# Substitutions in a nanobody against a bacterial CPCC domain protein

The target was a cysteine-rich CPCC domain-containing protein from bacteria, possibly just one domain of it.

Target sequence: MRKLFRKNNTKLRCPCCNYKTLKEFGNYDICPVCFWEDDGVVDLDIISGPNHISLRQAQRNFMMFGGCDEHALSFVRKPKANEY

Starting nanobody: QVKLEESGGGLVQAGRSLRLSCAASEHDSSIISLGWFRQAPGKERESVAVIVLRIDRISYADSVKGRFTISRDNAKKTLYLQMNSLKPEDTAVYYCAAIRLGEILTDSWGQGTQVTVSS

Predicted starting complex, target first:
Amino acid sequence: MRKLFRKNNTKLRCPCCNYKTLKEFGNYDICPVCFWEDDGVVDLDIISGPNHISLRQAQRNFMMFGGCDEHALSFVRKPKANEY
Amino acid sequence: QVKLEESGGGLVQAGRSLRLSCAASEHDSSIISLGWFRQAPGKERESVAVIVLRIDRISYADSVKGRFTISRDNAKKTLYLQMNSLKPEDTAVYYCAAIRLGEILTDSWGQGTQVTVSS
Repeated sequence: MRKLFRKNNTKLRCPCCNYKTLKEFGNYDICPVCFWEDDGVVDLDIISGPNHISLRQAQRNFMMFGGCDEHALSFVRKPKANEY
Repeated sequence: QVKLEESGGGLVQAGRSLRLSCAASEHDSSIISLGWFRQAPGKERESVAVIVLRIDRISYADSVKGRFTISRDNAKKTLYLQMNSLKPEDTAVYYCAAIRLGEILTDSWGQGTQVTVSS
């Protein structure tokens, strides 16, 4: 069977908002939709160093008002069609 | 401060439907989220359905997904919750809420409307 070689342009899903916004996981990139800084933490209850809140709290905040925290609301944008 | 007033609650048999309404006293362009919440006796208040206007996202609690539908009529400044296939566990006081972004986030809540679902 021929090995399929594909250029991977698909972004990864942000653990906070679940939109496809991250180039790679755990590289401290900031999600433009929810403003979560991806420090590679996947445990819902560990306090994220750069975000100063847990992922669980950030997910709740996003579901309620559209950002990982209140400060994020000055920077976030709507997800693009290819980020769903 | 936005004044919110719920209506449409009542006693209903399991399997039937109700439609809740929430009238806003005024238009407020600073509102970023609108939602329905509920509190059953002895339980914490929980989200039922939320519209996050800034990103056009609607979220439902898992327990109501497929049965409840949130909608909005901008012309009437009214938020709705269509509740189909009601179950006794849906019995609760239902609250309409708005989240506003001024300099800080603030919330406003209605007084609540009782929904009681009998078997």

Residues are numbered sequentially along each chain. All structures and outcomes here were computed, not measured, and real binding may differ.

The starting design sat across a largely hydrophobic face of the target. Target Met64 lay against the nanobody's Phe37, Val50 and Ile99, with its backbone hydrogen-bonded to Ser33 of CDR1. CDR2 stretched over target Phe62 and Phe65 toward loop residues Tyr19, Lys78 and Pro79, while CDR3 covered target Phe65, Glu70 and Leu73. Each variant was made from, and compared with, the working design, meaning the best one up to that point.

## 1. Arg54Asp

Arg54, in CDR2, formed a hydrogen bond to the backbone of target Leu73. Replacing it with aspartate was predicted to weaken binding greatly, and no reliable pose emerged. Arginine can reach out and donate a hydrogen bond to a carbonyl oxygen. A short carboxylate cannot, which probably cost the loop an anchor.

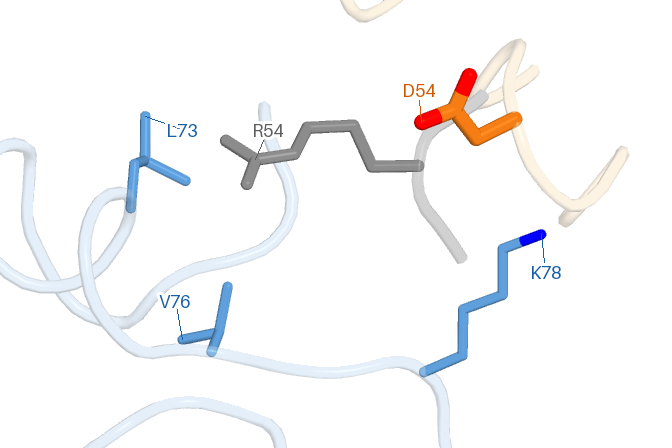
Arg54Asp laid onto the earlier pose, with the old side chain gray, the new one orange, and target Leu73, Val76 and Lys78 blue. Throughout, dashed lines are the polar contacts of just the one model drawn; some don't hold up in repeat predictions, and the text doesn't count them.

## 2. Ser33Arg

Ser33, in CDR1, was hydrogen-bonded to the backbone of target Met64. The arginine variant was a much poorer predicted binder and could not be placed with confidence. A serine touching the target's main chain leaves little room, so the long, charged replacement may simply not have fitted.

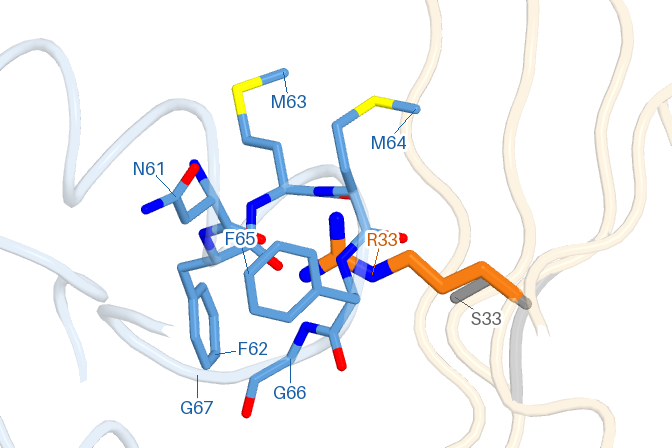
Ser33Arg superimposed on the earlier pose, beside target residues Asn61 through Gly67.

## 3. Ile32Tyr

The neighboring Ile32 only grazed target Phe65 and Leu73. With tyrosine there, the nanobody was expected to be a weaker binder. Its position on the target became uncertain, so any explanation is tentative, but a rigid aromatic ring may have been too large for the space.

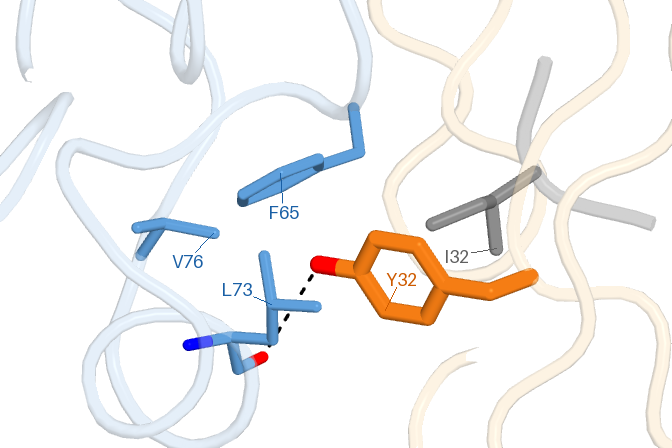
Ile32Tyr with target Phe65, Leu73 and Val76.

## 4. Ile104Thr

Ile104, in CDR3, made only glancing contact with target Glu70. Threonine was predicted to weaken binding sharply, leaving no dependable pose. The loss of so light a contact does not explain this, and an effect on the shape of CDR3 is one possibility.

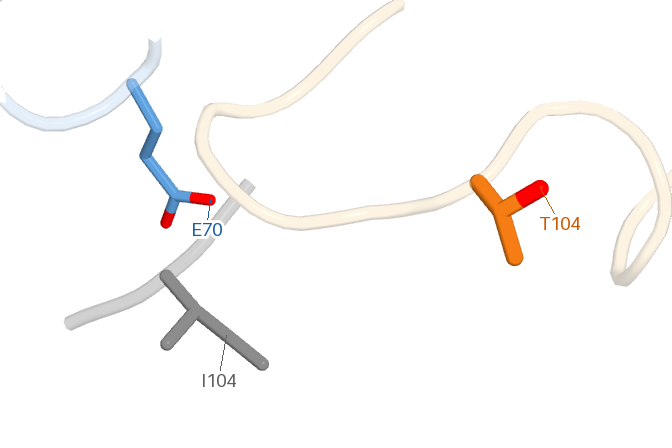
Ile104Thr laid onto the earlier pose, near target Glu70.

## 5. Asp56Tyr

Asp56, in CDR2, formed a salt bridge with target Lys78. The tyrosine variant was a poorer predicted binder, with no well-defined placement. A neutral ring cannot balance the lysine's charge, and losing that pairing was the likely cause, although the added bulk may also have counted.

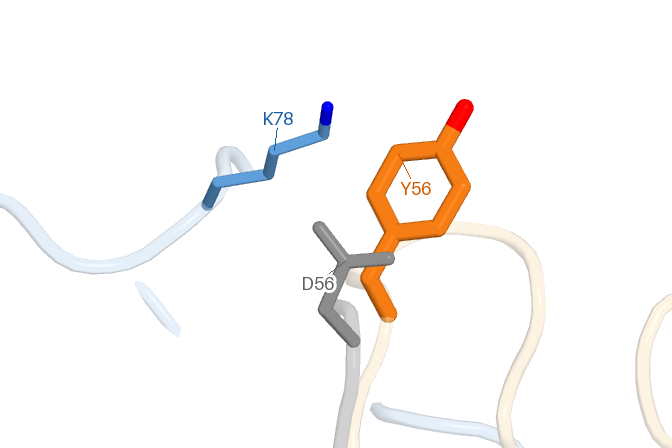
Asp56Tyr with target Lys78.

## 6. Arg54Glu

Here Arg54, with its hydrogen bond to the backbone of target Leu73, became glutamate. This variant was expected to be a far weaker binder and had no trustworthy pose. Glutamate reaches farther than aspartate but is no better as a donor. Together the two suggested that the position needed hydrogen-bond donation, positive charge, or both.

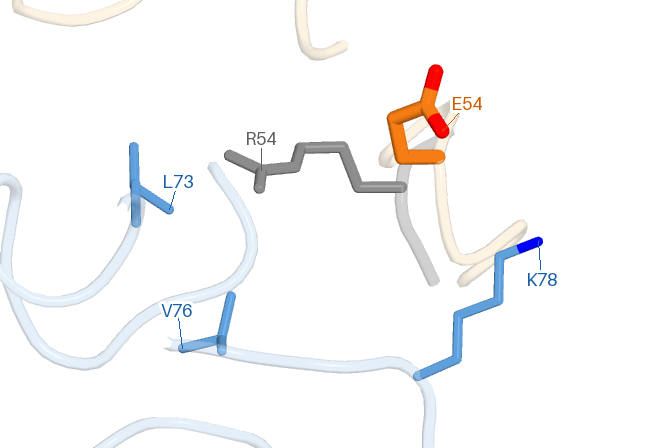
Arg54Glu with target Leu73, Val76 and Lys78.

## 7. Ser33Val

Valine took the place of Ser33, the partner of the target's Met64 backbone. Binding was predicted to weaken severely, and the complex was poorly defined. Valine is small, but it is branched and lacks a hydroxyl. Taken with the arginine result, this pointed to a site that called for both compactness and hydrogen bonding.

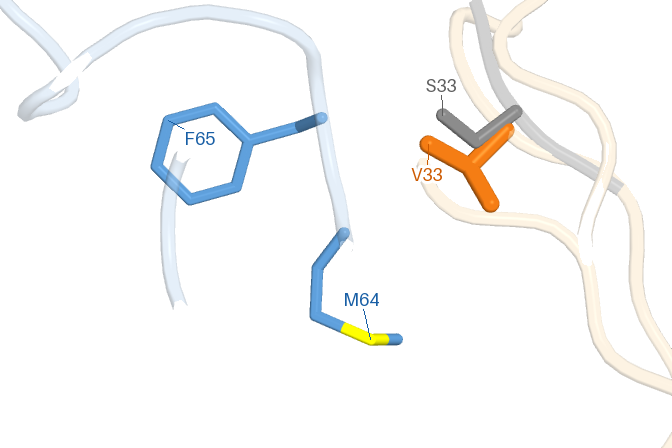
Ser33Val superimposed on the earlier pose, beside target Met64 and Phe65.

## 8. Leu105Ala

Leu105, in CDR3, rested against target Phe65, Glu70 and Leu73, and its backbone was hydrogen-bonded to Glu70. Trimming it to alanine gave a much poorer predicted binder that found no convincing pose. Alanine could in principle keep the backbone bond, so the loss probably came from uncovering the hydrophobic surface between those target residues.

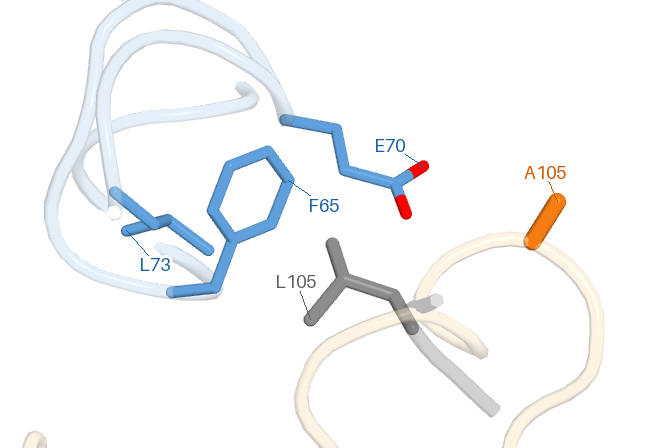
Leu105Ala laid onto the earlier pose, with target Phe65, Glu70 and Leu73.

## 9. Leu101Tyr

Leu101, also in CDR3, lay against target Leu73. Tyrosine left predicted binding essentially unchanged, and the leucine was retained. The ring kept the contact with Leu73, and the residue gained a hydrogen bond to target Ser74. If that bond was exposed to solvent, it may have offered little over bonding to water.

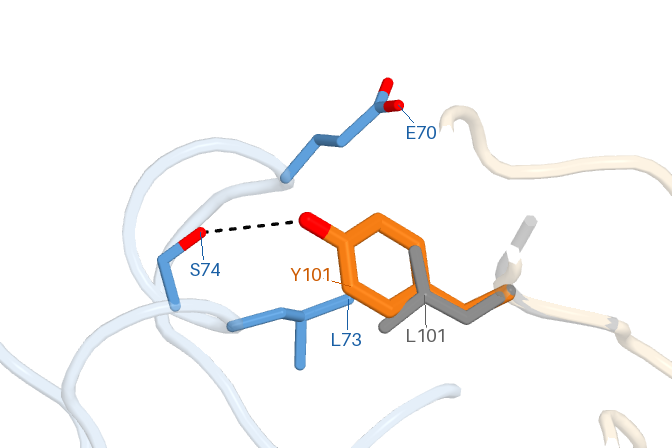
Leu101Tyr with target Glu70, Leu73 and Ser74.

## 10. Gly102Ser

Gly102, in CDR3, had no persistent contact with the target. The serine variant was expected to be a far weaker binder, and its placement was unreliable. Contacts offer no explanation. Glycine can adopt backbone angles that other residues find costly, and the loop may have needed such a turn here.

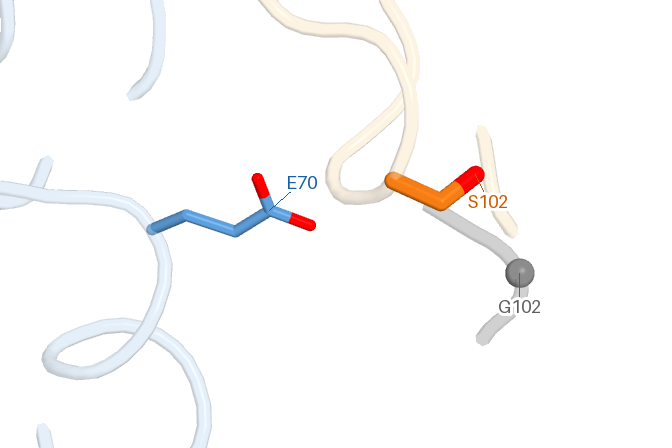
Gly102Ser superimposed on the earlier pose, near target Glu70.

## 11. Ile104Gly

Ile104, which just brushed target Glu70, was changed to glycine. This was predicted to strengthen binding, and the variant became the working design. Gly104 also only brushed Glu70, so the contacts did not account for the gain. Isoleucine and threonine both branch close to the backbone, and glycine may have let CDR3 settle more easily than either, though that leaves threonine's large penalty unexplained.

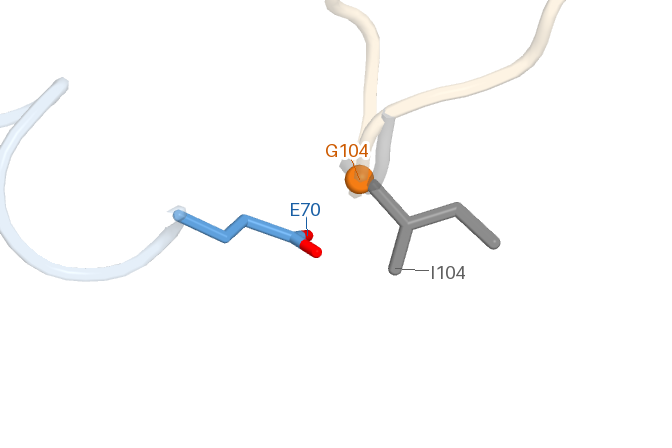
Ile104Gly with target Glu70.

## 12. Ile55Val

Ile55, in CDR2, was tucked against target Phe62, Lys78 and Pro79. Shortening it to valine produced a poorer predicted binder, which was set aside. Val55 made only faint contact with target Gly66, Arg77 and Lys78. The nanobody's Asp56 gained packing against Lys78, but its Arg57 lost a hydrogen bond to target Tyr19. Isoleucine's extra carbon appeared to be needed to fill the space beside Phe62.

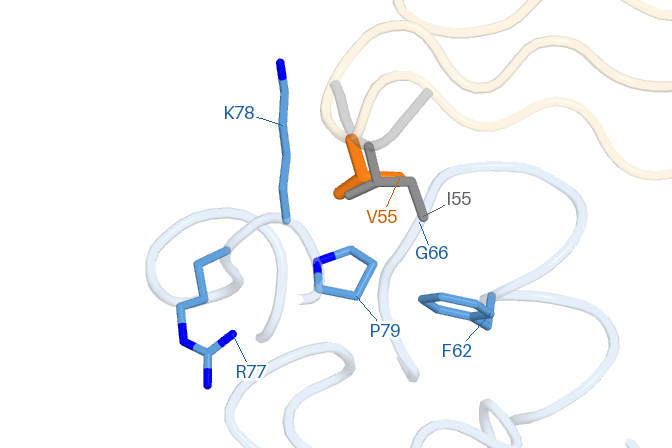
Ile55Val with target Phe62, Gly66, Arg77, Lys78 and Pro79.

## 13. Val52Leu

Val52, in CDR2, sat against target Phe65. The leucine variant was expected to be a stronger binder and was carried forward, along with Gly104. Leu52 kept Phe65 and extended to target Gly66, whose lack of a side chain plausibly left room for it.

The surrounding contacts shifted too. Nanobody Ile32 now packed against target Leu73, Ser47 against Met63, and Ile55 against Val76. In exchange, Val50 lost its packing with target Met64, Ile55 with Lys78, and Arg57 with Phe62. The gain may therefore have reflected a reseating of the interface as well as better local filling.

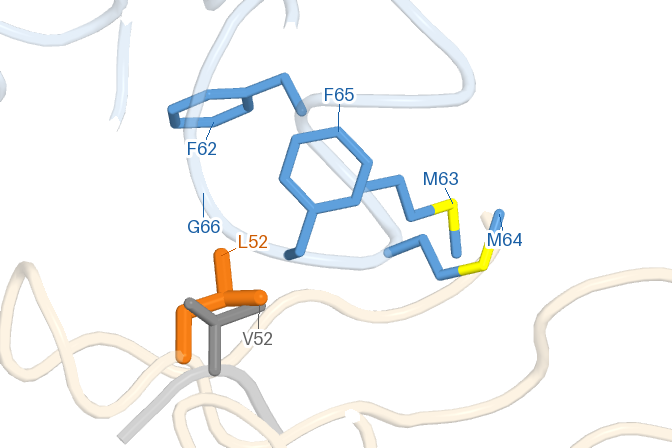
Val52Leu with target residues Phe62 through Gly66.

## 14. Ile55Val

With Leu52 in place, Ile55 lay against target Phe62, Val76 and Arg77. Valine in this setting was predicted to weaken binding markedly, so isoleucine stayed. Val55 barely reached target Val76 and Lys78, and a new salt bridge between nanobody Glu44 and target Arg60 did not compensate. In both backgrounds valine lost Phe62, supporting the idea that reach mattered here.

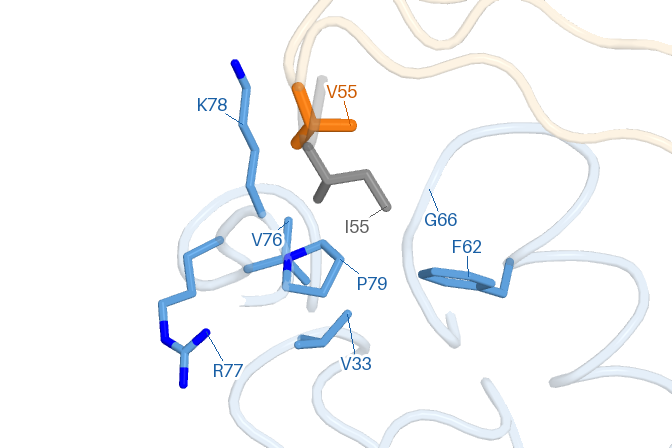
Ile55Val with surrounding target residues, including Phe62, Val76, Arg77 and Lys78.

## 15. Arg57Thr

In the working design, Arg57 of CDR2 lay along target Pro79 and Tyr84 and was hydrogen-bonded to Tyr84. Threonine made a far better predicted binder, which became the new working design. Thr57 gave up those contacts for a hydrogen bond to target Tyr19, and nanobody Leu52 gained packing against target Phe62. A compact polar residue probably let CDR2 seat more closely. Removing a positive charge near the target's Arg77 and Lys78 may also have helped.

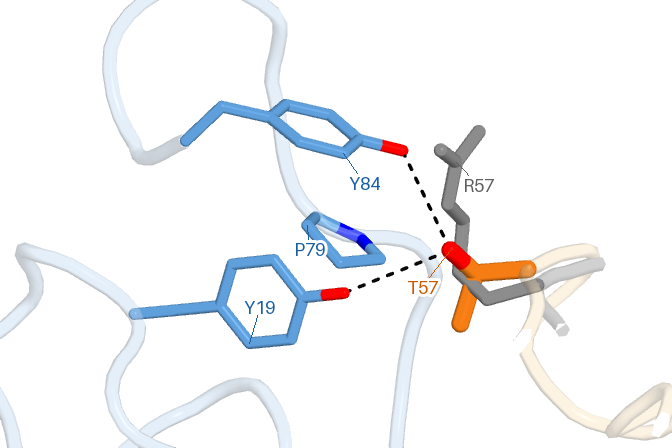
Arg57Thr with target Tyr19, Pro79 and Tyr84.

## 16. Asp107Glu

Asp107, in CDR3, had no lasting contact with the target. The glutamate variant was about as good a predicted binder and was not adopted. Glu107 just grazed target Met64, while nanobody Ser59 lost its hydrogen bond to the backbone of target Met63. A longer acid presumably had little to offer a methionine.

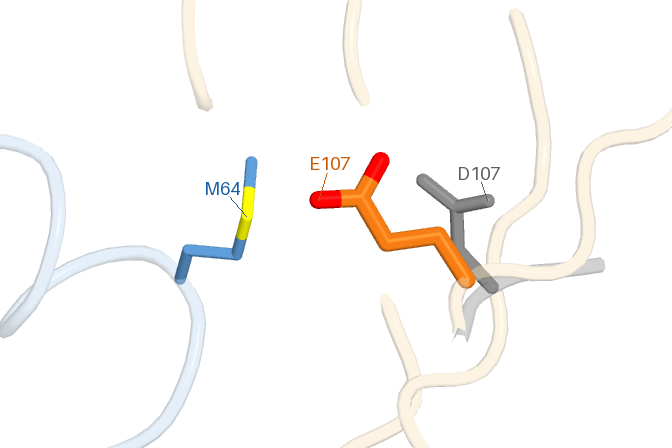
Asp107Glu with target Met64.

## The resulting design

The best design overall carried Val52Leu + Arg57Thr + Ile104Gly. It was expected to be a much stronger binder than the starting nanobody, and its interface was modelled with confidence.

Final nanobody: QVKLEESGGGLVQAGRSLRLSCAASEHDSSIISLGWFRQAPGKERESVAVILLRIDTISYADSVKGRFTISRDNAKKTLYLQMNSLKPEDTAVYYCAAIRLGEGLTDSWGQGTQVTVSS

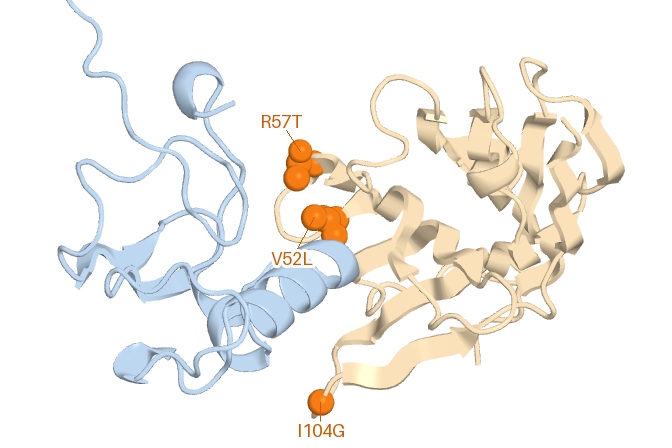
The whole final complex, with the target pale blue, the nanobody pale orange, and the side chains that differ from the start as orange spheres.

## What this target wants from a binder

The predictions favored close hydrophobic coverage of the target's helical residues Phe62, Met63, Met64, Phe65 and Leu73. On the nanobody, that meant Leu52 spanning target Phe62, Phe65 and Gly66, Ile55 reaching Phe62, Val76 and Arg77, and Leu105 covering Phe65, Glu70 and Leu73. Smaller side chains fared worse at all three positions. Nanobody Phe37 and Ile99 flanked target Met64, while Ser47 and Ser59 met Met63, though none of these was varied. Position 101 accepted either leucine or tyrosine against target Leu73.

Around this core, the predictions favored specific polar partners: a small hydroxyl at nanobody position 33 for the target's Met64 backbone, arginine at 54 for the Leu73 backbone, aspartate at 56 for Lys78, and a compact threonine at 57 for Tyr19. Glycine was preferred at 102 and 104, possibly for the shape it allowed CDR3.

The changes to avoid, by the same predictions, were acids at 54, long or branched replacements at 33, tyrosine at 32 or 56, serine at 102 and threonine at 104. An added hydrogen bond or salt bridge was not enough by itself to improve predicted binding.